The target was arsenate reductase from Donghicola.

Target sequence: MNILVLCAGNDARSILLESILNDLSPQRMTAYSAGPAPAESVPPAVLSLLEAQDQATADLEPKSWDAFTGVDAVPVDMVISLCDLSAYKAPKWPAGTPRGVWLTPDPVTEEAPLDQVYEILLRRAKAFLKHSFEIMDEGEANAALKRIGKL

Starting nanobody, numbered sequentially along the chain: QVQLQESGGGLVQAGSSLRLACAATGSVSSINSMGWYRQAPGKQRGMVAIIYTDGLDLYADSVKGRFTISRDNAKNTVYLQMNSLKPEDTATYYCHARGRGERGVIRSGGEYWGQGTQVTVSS

The two are predicted to dock like this:
């Protein structure tokens, strides 16, 4: 199952959640991250936090969400947004693709403590991995994602 | 570069059993999961059962306790044992295989479908 995590700059929150999910995931899931307005790089503080958690950082980079729309791109099985993206025109994801909105404090523009943001996302990632989304229909998956987003 | 060949479909009476097989050939070492999906007339294709290379199996709620997925690693073949068949199990059954996702690799290389085998359960 391929999970696409979205945030506008794809430099902090979505990078953290991509790394957390890939570190904790069984062999069943691969997480990716993207955004509509990708930053030039991932901030050193984000990478240092992940390295302190013994999480891999080598493949983490800001990416445009358009990279996931090509015929050769990985199939997107689920989309999780970590911020309000309503001002942007999102790509058309496949019909029936589950969607979650997990609003998360912004460590860059709102100066939310990065360690607090990490703990919120870790808690949500652990709850996510307790579900068998592979066997859920879209409605069940959307309801579960909404509950997890309140953690 | 993986080819999937299904077999074992047919017409049976309600309460009967069938065993589907799916043989994988080609670059089979890249496969992380194999499974079965089904599509009834006028419905969307739905997951039936999935088996992963680590032995984890998952089932749709509608088939739990009646269907068993298994894998013969030596033959690169997965089986679906379907017991206590019902008319609502009537569908085209598709074998599916997916390669392991790699972190940071955004180009697809590993989703494969069989051509399907018909299962018809009469009342």
């Amino acid at each position: 199952m391929n999970i696409l995590v979205l945030c506008a700059g794809n430099d902090a929150r979505s990078i953290l959640l991509e790394s957390i999910l890939n570190d904790l995931s069984p062999q069943r899931m691969t997480a990716y991250s993207a955004g509509p307005a990708p930053a030039e790089s991932v901030p050193p503080a984000v990478l240092s936090l992940l390295e302190a958690q013994d999480q891999a950082t080598a493949d983490l980079e800001p990416k445009s969400w358009d990279a996931f729309t090509g015929v050769d791109a990985v199939p997107v099985d689920m989309v999780i947004s970590l911020c309000d993206l309503s001002a942007y025109k999102a790509p058309k994801w496949p019909a029936g693709t589950p969607r979650g909105v997990w609003l998360t404090p912004d460590p860059v523009t709102e100066e939310a403590p990065l360690d607090q943001v990490y703990e919120i996302l870790l808690r949500r990632a652990k709850a996510f991995l307790k579900h068998s989304f592979e066997i859920m229909d879209e409605g069940e998956a959307n309801a579960a994602l909404k509950r997890i987003g309140k953690l | 570069q993986v080819q999937l060949q299904e077999s074992g479909g047919g017409l049976v009476q309600a309460g009967s059993s069938l065993r589907l097989a799916c043989a994988a050939t080609g670059s089979v070492s890249s496969i992380n999961s194999m499974g079965w999906y089904r599509q009834a007339p006028g419905k969307q294709r739905g997951m039936v059962a999935i088996i992963y290379t680590d032995g984890l199996d998952l089932y749709a709620d509608s088939v739990k306790g009646r269907f068993t997925i298994s894998r013969d690693n030596a033959k690169n073949t997965v089986y679906l044992q379907m017991n206590s068949l019902k008319p609502e199990d009537t569908a085209t059954y598709y074998c599916h295989a997916r390669g392991r996702g790699e972190r940071g690799v955004i180009r697809s290389g590993g989703e494969y479908w069989g051509q399907g085998t018909q299962v018809t359960v009469s009342s």

Every binding outcome here was predicted from a modelled complex of the two proteins, and neither structures nor outcomes were measured.

## Candidate 1

With p.Asp54Thr + p.Leu56Phe + p.Ser108Thr, the binder scored far below the starting design. In the original CDR2, Asp54 had grazed target Gln27 and Leu56 had packed against target Arg28. In CDR3, Ser108 had formed a main-chain hydrogen bond with target Asp72. The candidate could not be placed reliably on the target, so no single change could be blamed.

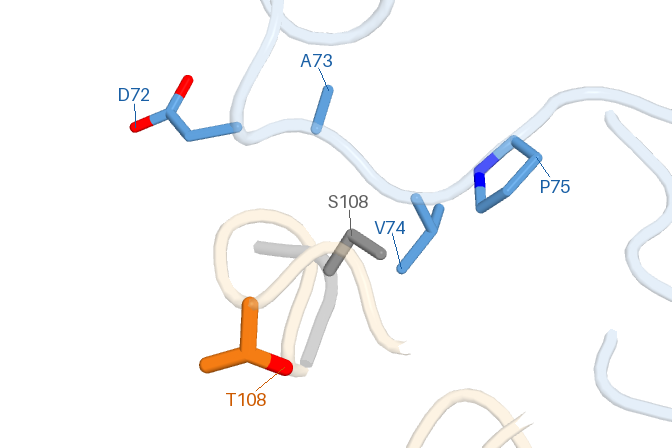
Binder p.Ser108Thr near target Asp72, Val74 and Pro75, with the old side chain gray, the new one orange and target residues blue. In every panel, a dashed line is a polar contact in that particular model; some don't hold up in repeat predictions, and the text doesn't count them.

## Candidate 2

The single change p.Ile106Leu scored above the starting design and became the current lead. In CDR3, Ile106 had rested on target Tyr32 and Phe68 and hydrogen-bonded, backbone to backbone, with target Val74. Leucine kept all of this and also reached target Lys63. Branching one carbon farther from the backbone probably let it fill this largely aromatic patch better.

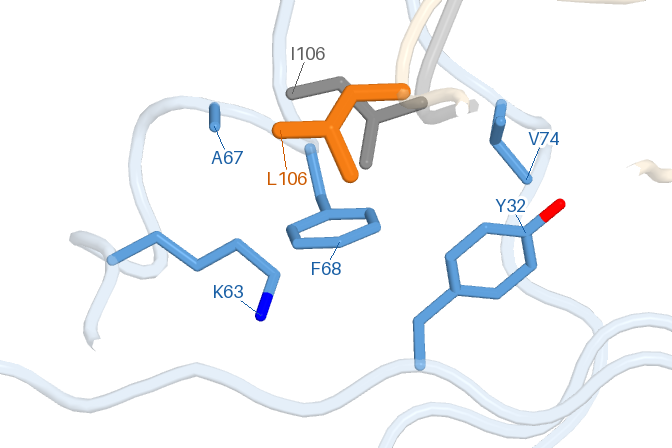
Binder p.Ile106Leu with target Tyr32, Lys63, Phe68 and Val74.

## Candidate 3

The combination p.Leu58Val + p.Arg100Thr + p.Arg103Leu was far inferior to the current lead by the score. Leu58 in CDR2 had lain against target Glu134. In CDR3, Arg100 had only brushed target Gln27, while Arg103 had packed against target Asn22 and formed a salt bridge with target Asp59. Leucine cannot supply that charge pairing, a plausible cost, but no dependable pose emerged to test the idea.

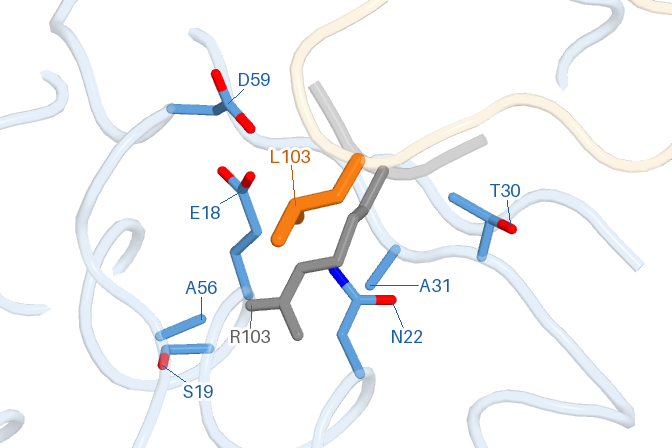
Binder p.Arg103Leu with target Asn22, Ala56 and Asp59.

## Candidate 4

Introducing p.Ser30Arg + p.Glu102Tyr put the binder far below the current lead in score. Ser30 in CDR1 had made no lasting contact, and Glu102 in CDR3 had bonded to target Tyr32 through its own backbone. Both replacements added bulk and made the binder more positive. The modelled complex was uncertain, and the old contacts did not explain the drop.

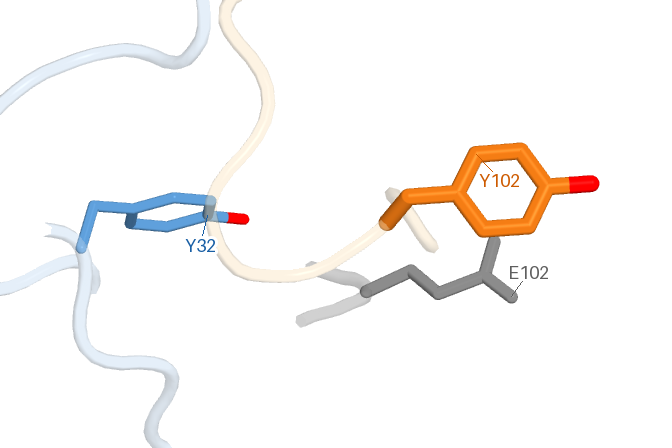
Binder p.Glu102Tyr near target Tyr32, with the variant laid onto the earlier design's pose.

## Candidate 5

By the score, p.Leu58Phe + p.Ser108Asn was superior to the current lead and replaced it. Where binder Leu58 had touched only target Glu134, the phenylalanine also covered target Arg28 and Ser132, and binder Tyr52 gained packing against Glu134. Binder Asn108 settled against target Pro75 in place of the serine's backbone bond to target Asp72. Binder Leu106 lost its bond to target Val74.

The broad aromatic ring may have outweighed these losses by covering more surface, although the two changes were not tested apart.

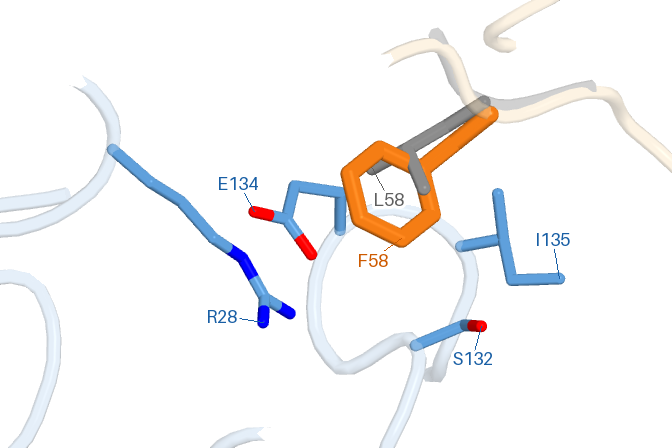
Binder p.Leu58Phe with target Arg28, Ser132, Glu134 and Ile135, the old binder laid onto the new pose.

## Candidate 6

On its own, p.Arg100Gln scored about level with the current lead and was not kept. Binder Arg100 had hydrogen-bonded to target Gln27. The glutamine instead bonded to target Thr30 and the backbone of target Pro26 and Met29, and packed against Met29. Binder Val105 also gained a backbone bond to target Tyr32. The added contacts brought no clear benefit, but the tie suggested that position 100 did not need a positive charge.

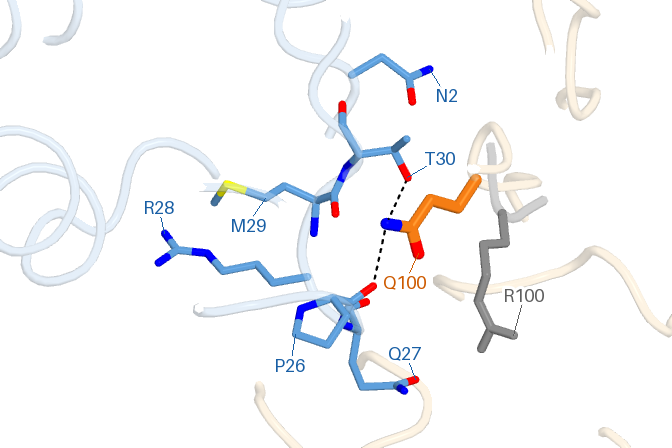
Binder p.Arg100Gln with target Pro26, Gln27, Met29 and Thr30.

## Candidate 7

The CDR2 pair p.Tyr52Lys + p.Asp54Thr scored far below the current lead. Binder Tyr52 had packed against target Arg28 and Glu134 and hydrogen-bonded to the latter, while binder Asp54 had leaned on target Gln27. The candidate had no trustworthy pose. Lysine might pair with Glu134, but it lacks the flat ring and would bring positive charge close to Arg28. Thr54, also present in candidate 1, remained another suspect.

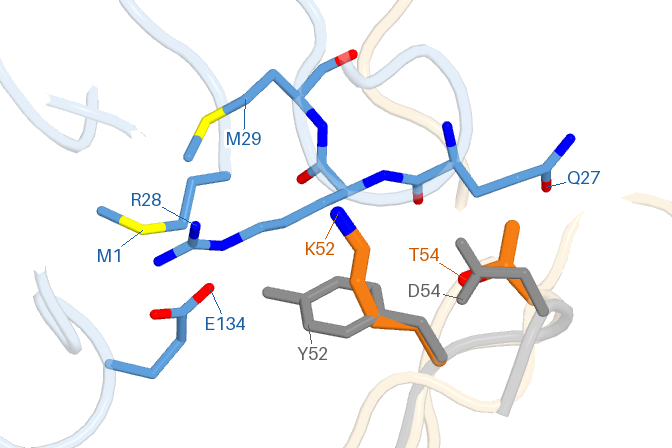
Binder p.Tyr52Lys + p.Asp54Thr near target Gln27, Arg28 and Glu134, with the variant laid onto the earlier design's pose.

## Candidate 8

Three CDR3 changes, p.Gly101Pro + p.Glu102Ile + p.Val105Ser, scored above the current lead and were carried forward. Binder Gly101 had made a backbone hydrogen bond to target Thr30, whereas proline packed against Thr30 and target Val74. Binder positions 102 and 105 went from marginal contact to none that persisted.

Elsewhere in the binder, Leu106 recovered its bond to target Val74, Arg107 gained a salt bridge with target Asp72, and Arg103 lost its packing against target Asn22. The gain may have come from a better-seated loop, with no one change shown to be responsible.

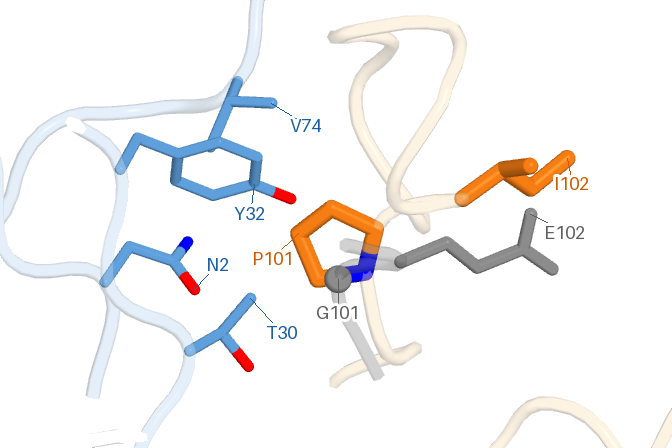
Binder p.Gly101Pro + p.Glu102Ile with target Thr30, Tyr32 and Val74.

## Candidate 9

A binder carrying p.Phe58Ile + p.Pro101Gly + p.Leu106Ser was far inferior by the score, and its placement was unreliable. The changes removed the ring that had covered target Arg28, Ser132 and Glu134, the proline against target Thr30 and Val74, and the leucine on target Tyr32, Lys63 and Phe68. Losing nonpolar surface in both CDR2 and CDR3 probably left too little to hold the modelled complex together.

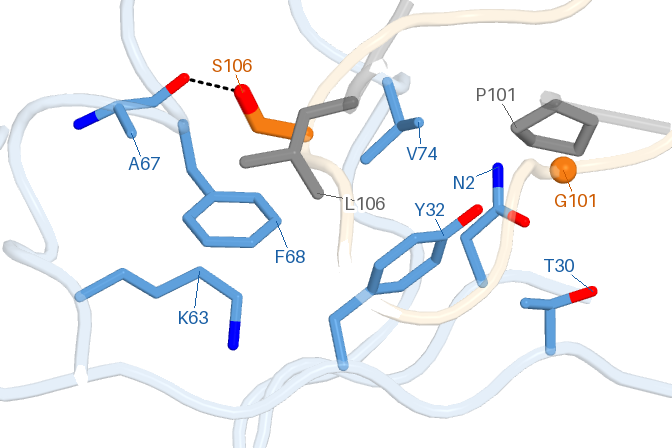
Binder p.Leu106Ser and p.Pro101Gly with target Thr30, Tyr32, Phe68 and Val74.

## Candidate 10

The score for p.Leu56Ile + p.Phe58Val + p.Ile102Phe fell far below that of the current lead. Binder Ile56 only skimmed target Arg28, against which leucine had packed. Binder Val58 kept target Glu134 but no longer reached Arg28 or Ser132. Phe102, like the isoleucine before it, found no stable partner, and binder Arg107 lost its salt bridge with target Asp72. The β-branched CDR2 replacements appeared to lack the reach that this surface needed.

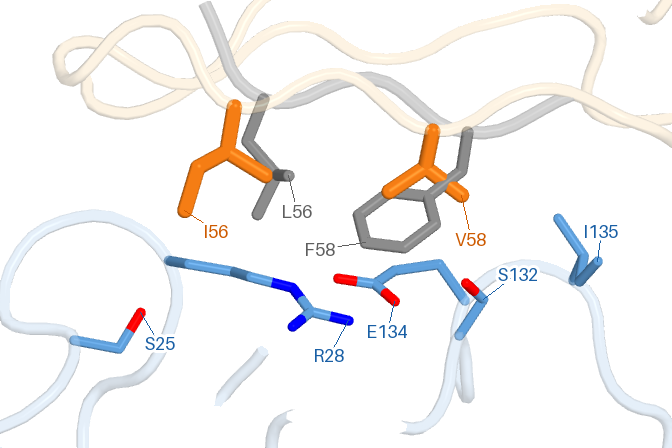
Binder p.Phe58Val and p.Leu56Ile with target Arg28, Ser132 and Glu134.

## Candidate 11

Made alone, p.Leu106Pro scored far below the current lead. Proline retained the backbone bond with target Val74 and the contact with target Phe68, and added target Ala67, but it lost target Tyr32 and Lys63. New packing of binder Pro101 against Tyr32 and binder Asn108 against Val74 did not compensate. The short ring probably underfilled the leucine's site, and it may also have constrained the loop.

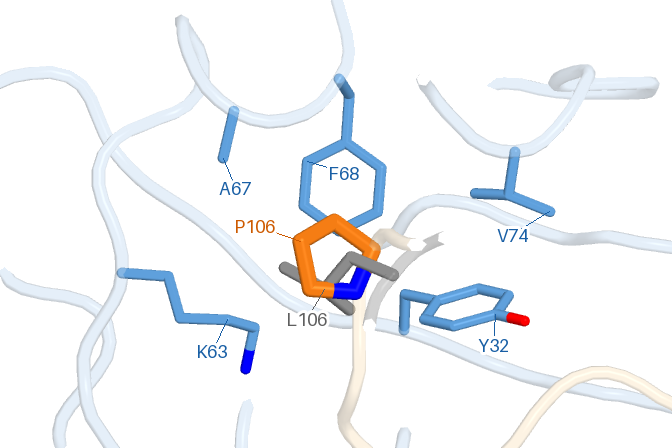
Binder p.Leu106Pro with target Tyr32, Lys63, Ala67 and Phe68.

## Candidate 12

Likewise, p.Phe58Leu + p.Leu106Pro was far inferior to the current lead by the score. This time no credible pose was found. Proline at binder position 106 had already been costly alone, and giving up the ring over target Arg28, Ser132 and Glu134 may have compounded the loss. Leucine at 58 had been tolerated in earlier leads.

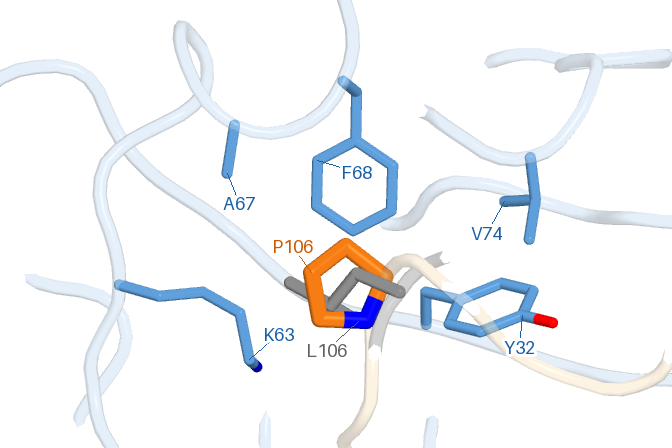
Binder p.Leu106Pro with target Tyr32, Lys63, Phe68 and Val74.

## Candidate 13

Together, p.Ser33Pro + p.Arg100Gln + p.Pro101Gly scored above the current lead and took its place. Position 33 in CDR1 made no steady contact before or after, and binder Gln100 kept the arginine's bond to the backbone of target Pro26. Binder Gly101 exchanged the proline's packing for a backbone bond to target Thr30.

Nearby, binder Ile102 gained a backbone bond to target Tyr32, and binder Arg103 both packed against target Asn22 and bonded to its backbone. Binder Phe58 lost target Arg28, and the salt bridge from binder Arg107 disappeared. Glycine may have let CDR3 lie closer along the target strand, but its return in candidate 9 had accompanied a large drop, so context mattered.

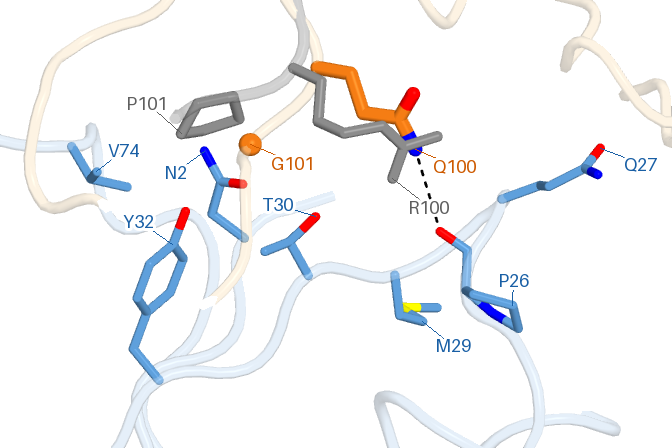
Binder p.Pro101Gly and p.Arg100Gln with target Pro26, Thr30, Tyr32 and Val74.

## Candidate 14

With p.Gly101Arg + p.Ile102Val + p.Asn108Tyr, the score dropped far below the current lead's. Binder Arg101 packed against and hydrogen-bonded to target Tyr32, but the glycine's bond to target Thr30 was gone, as was the backbone bond from binder position 102 to Tyr32. Binder Tyr108 lay against target Val74 and Pro75, losing the packing and backbone bond that Asn108 had by then established with target Asp72. Binder Leu106 also lost its bond to Val74. The larger side chains seemed to gain contacts at the expense of CDR3's main-chain bonding.

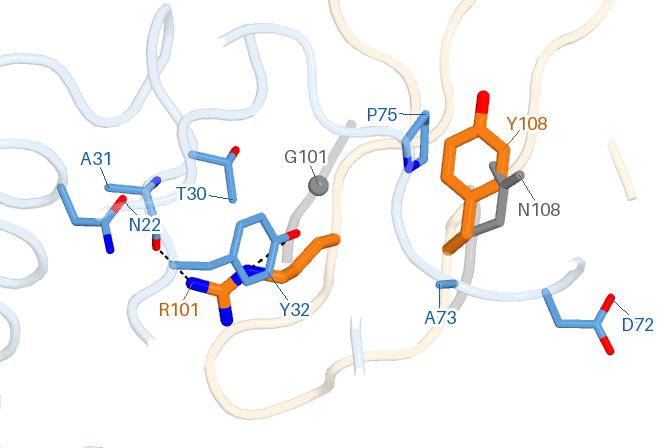
Binder p.Asn108Tyr and p.Gly101Arg with target Thr30, Tyr32, Asp72 and Pro75.

## Candidate 15

The set p.Ile50Tyr + p.Tyr52His + p.Gly101Tyr scored far below the current lead and could not be positioned with confidence. In CDR2, Ile50 and Tyr52 had both packed against target Glu134, with Tyr52 also bonding to it and touching target Arg28. Histidine may have been too short to do the same. The new tyrosines could have crowded either this site or target Thr30, where binder Gly101 had bonded.

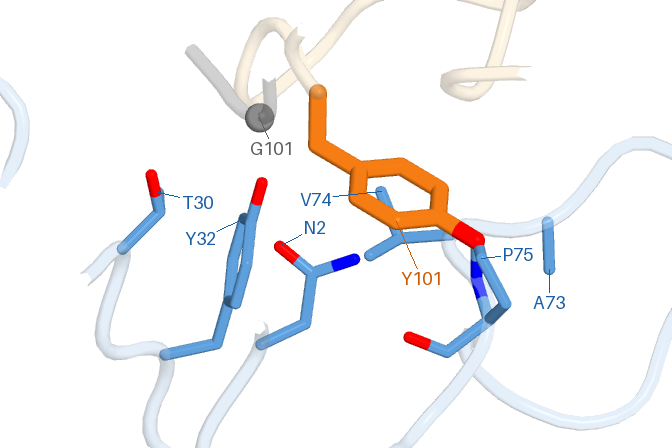
Binder p.Gly101Tyr near target Thr30, Tyr32 and Val74, with the variant laid onto the earlier design's pose.

## Candidate 16

The changes p.Val28Thr + p.Ser105Asp + p.Gly109Ala were superior by the score and gave a new current lead. Binder positions 28 in CDR1 and 109 in CDR3 had no lasting target contact in either form. Binder Ser105 had been at the fringe of target Tyr32 and Val74, whereas Asp105 bonded to Tyr32 through its backbone. Binder Arg103 added packing against target Asp59. Since no new side chain engaged the target, an effect on loop shape was plausible, though the contacts did not establish it.

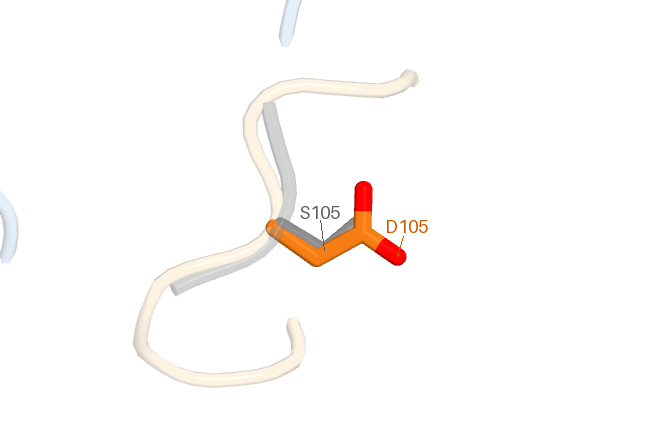
Binder p.Ser105Asp, with no target residue close enough to be drawn.

## Candidate 17

Combining p.Ile50Arg + p.Tyr59Met + p.Leu106Ser gave a score far below the current lead's and no reliable pose. In CDR2, Ile50 had packed against target Glu134, and Tyr59 had lightly touched target Ile135. Any attraction between the new arginine and Glu134 was evidently insufficient. As in candidate 9, serine at binder position 106 probably left the patch at target Tyr32, Lys63 and Phe68 unfilled, though it was never tested alone.

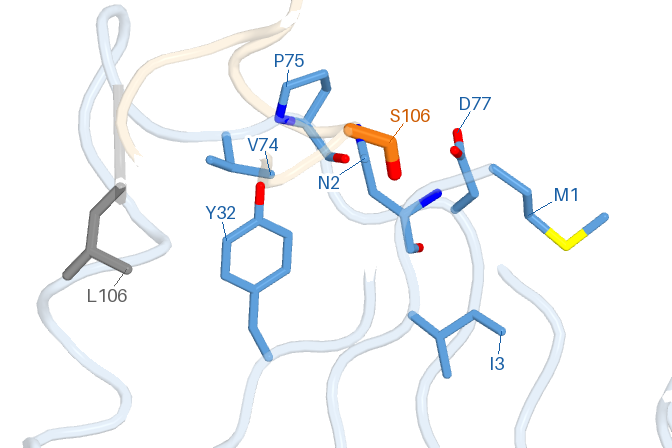
Binder p.Leu106Ser near target Tyr32, Val74 and Pro75, with the variant laid onto the earlier design's pose.

## The resulting design

Candidate 16 was the best overall. It scored far above the starting design, and its interface was predicted with confidence.

Final sequence: QVQLQESGGGLVQAGSSLRLACAATGSTSSINPMGWYRQAPGKQRGMVAIIYTDGLDFYADSVKGRFTISRDNAKNTVYLQMNSLKPEDTATYYCHARGQGIRGDLRNAGEYWGQGTQVTVSS

Relative to the start, it carried p.Val28Thr + p.Ser33Pro + p.Leu58Phe + p.Arg100Gln + p.Glu102Ile + p.Val105Asp + p.Ile106Leu + p.Ser108Asn + p.Gly109Ala.

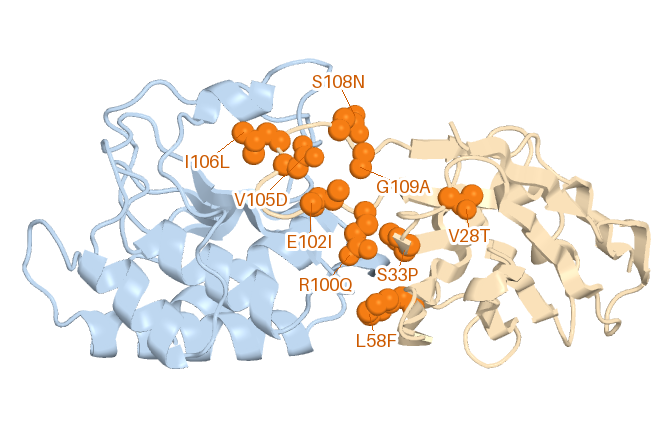
The whole final complex, with the target pale blue, the binder pale orange and side chains that differ from the start as orange spheres.

## What the predictions favored

The clearest preference was for leucine at binder position 106, against target Tyr32, Lys63 and Phe68. Single changes placed it above isoleucine and far above proline.

Around it, the predictions favored a CDR3 that bonded through its backbone: Gly101 to target Thr30, Ile102 and Asp105 to target Tyr32, Leu106 to target Val74, and Asn108 to target Asp72. Position 101 suited compact residues, glycine or proline, and position 100 accepted glutamine or arginine. Binder Arg98 paired with target Asp77, though it was never varied, and binder Arg103 offered a long side chain to target Asn22 and Asp59.

At target Arg28 and the surface from Ser132 to Ile135, the favored binder presented aromatic rings at 52 and 58, with Tyr52 also hydrogen-bonding to Glu134. Aliphatic Met47, Ile50 and Leu56 completed that side, while binder Asn32, Thr53 and Asp54 met target Gln27 with small polar side chains.

The predictions argued against shortening binder residue 106. They also disfavored β-branched residues at 54, 56 or 58, replacing Ile50, Tyr52 or Arg103, and bulky residues at 101, 102 or 108, although these warnings came only from combined changes.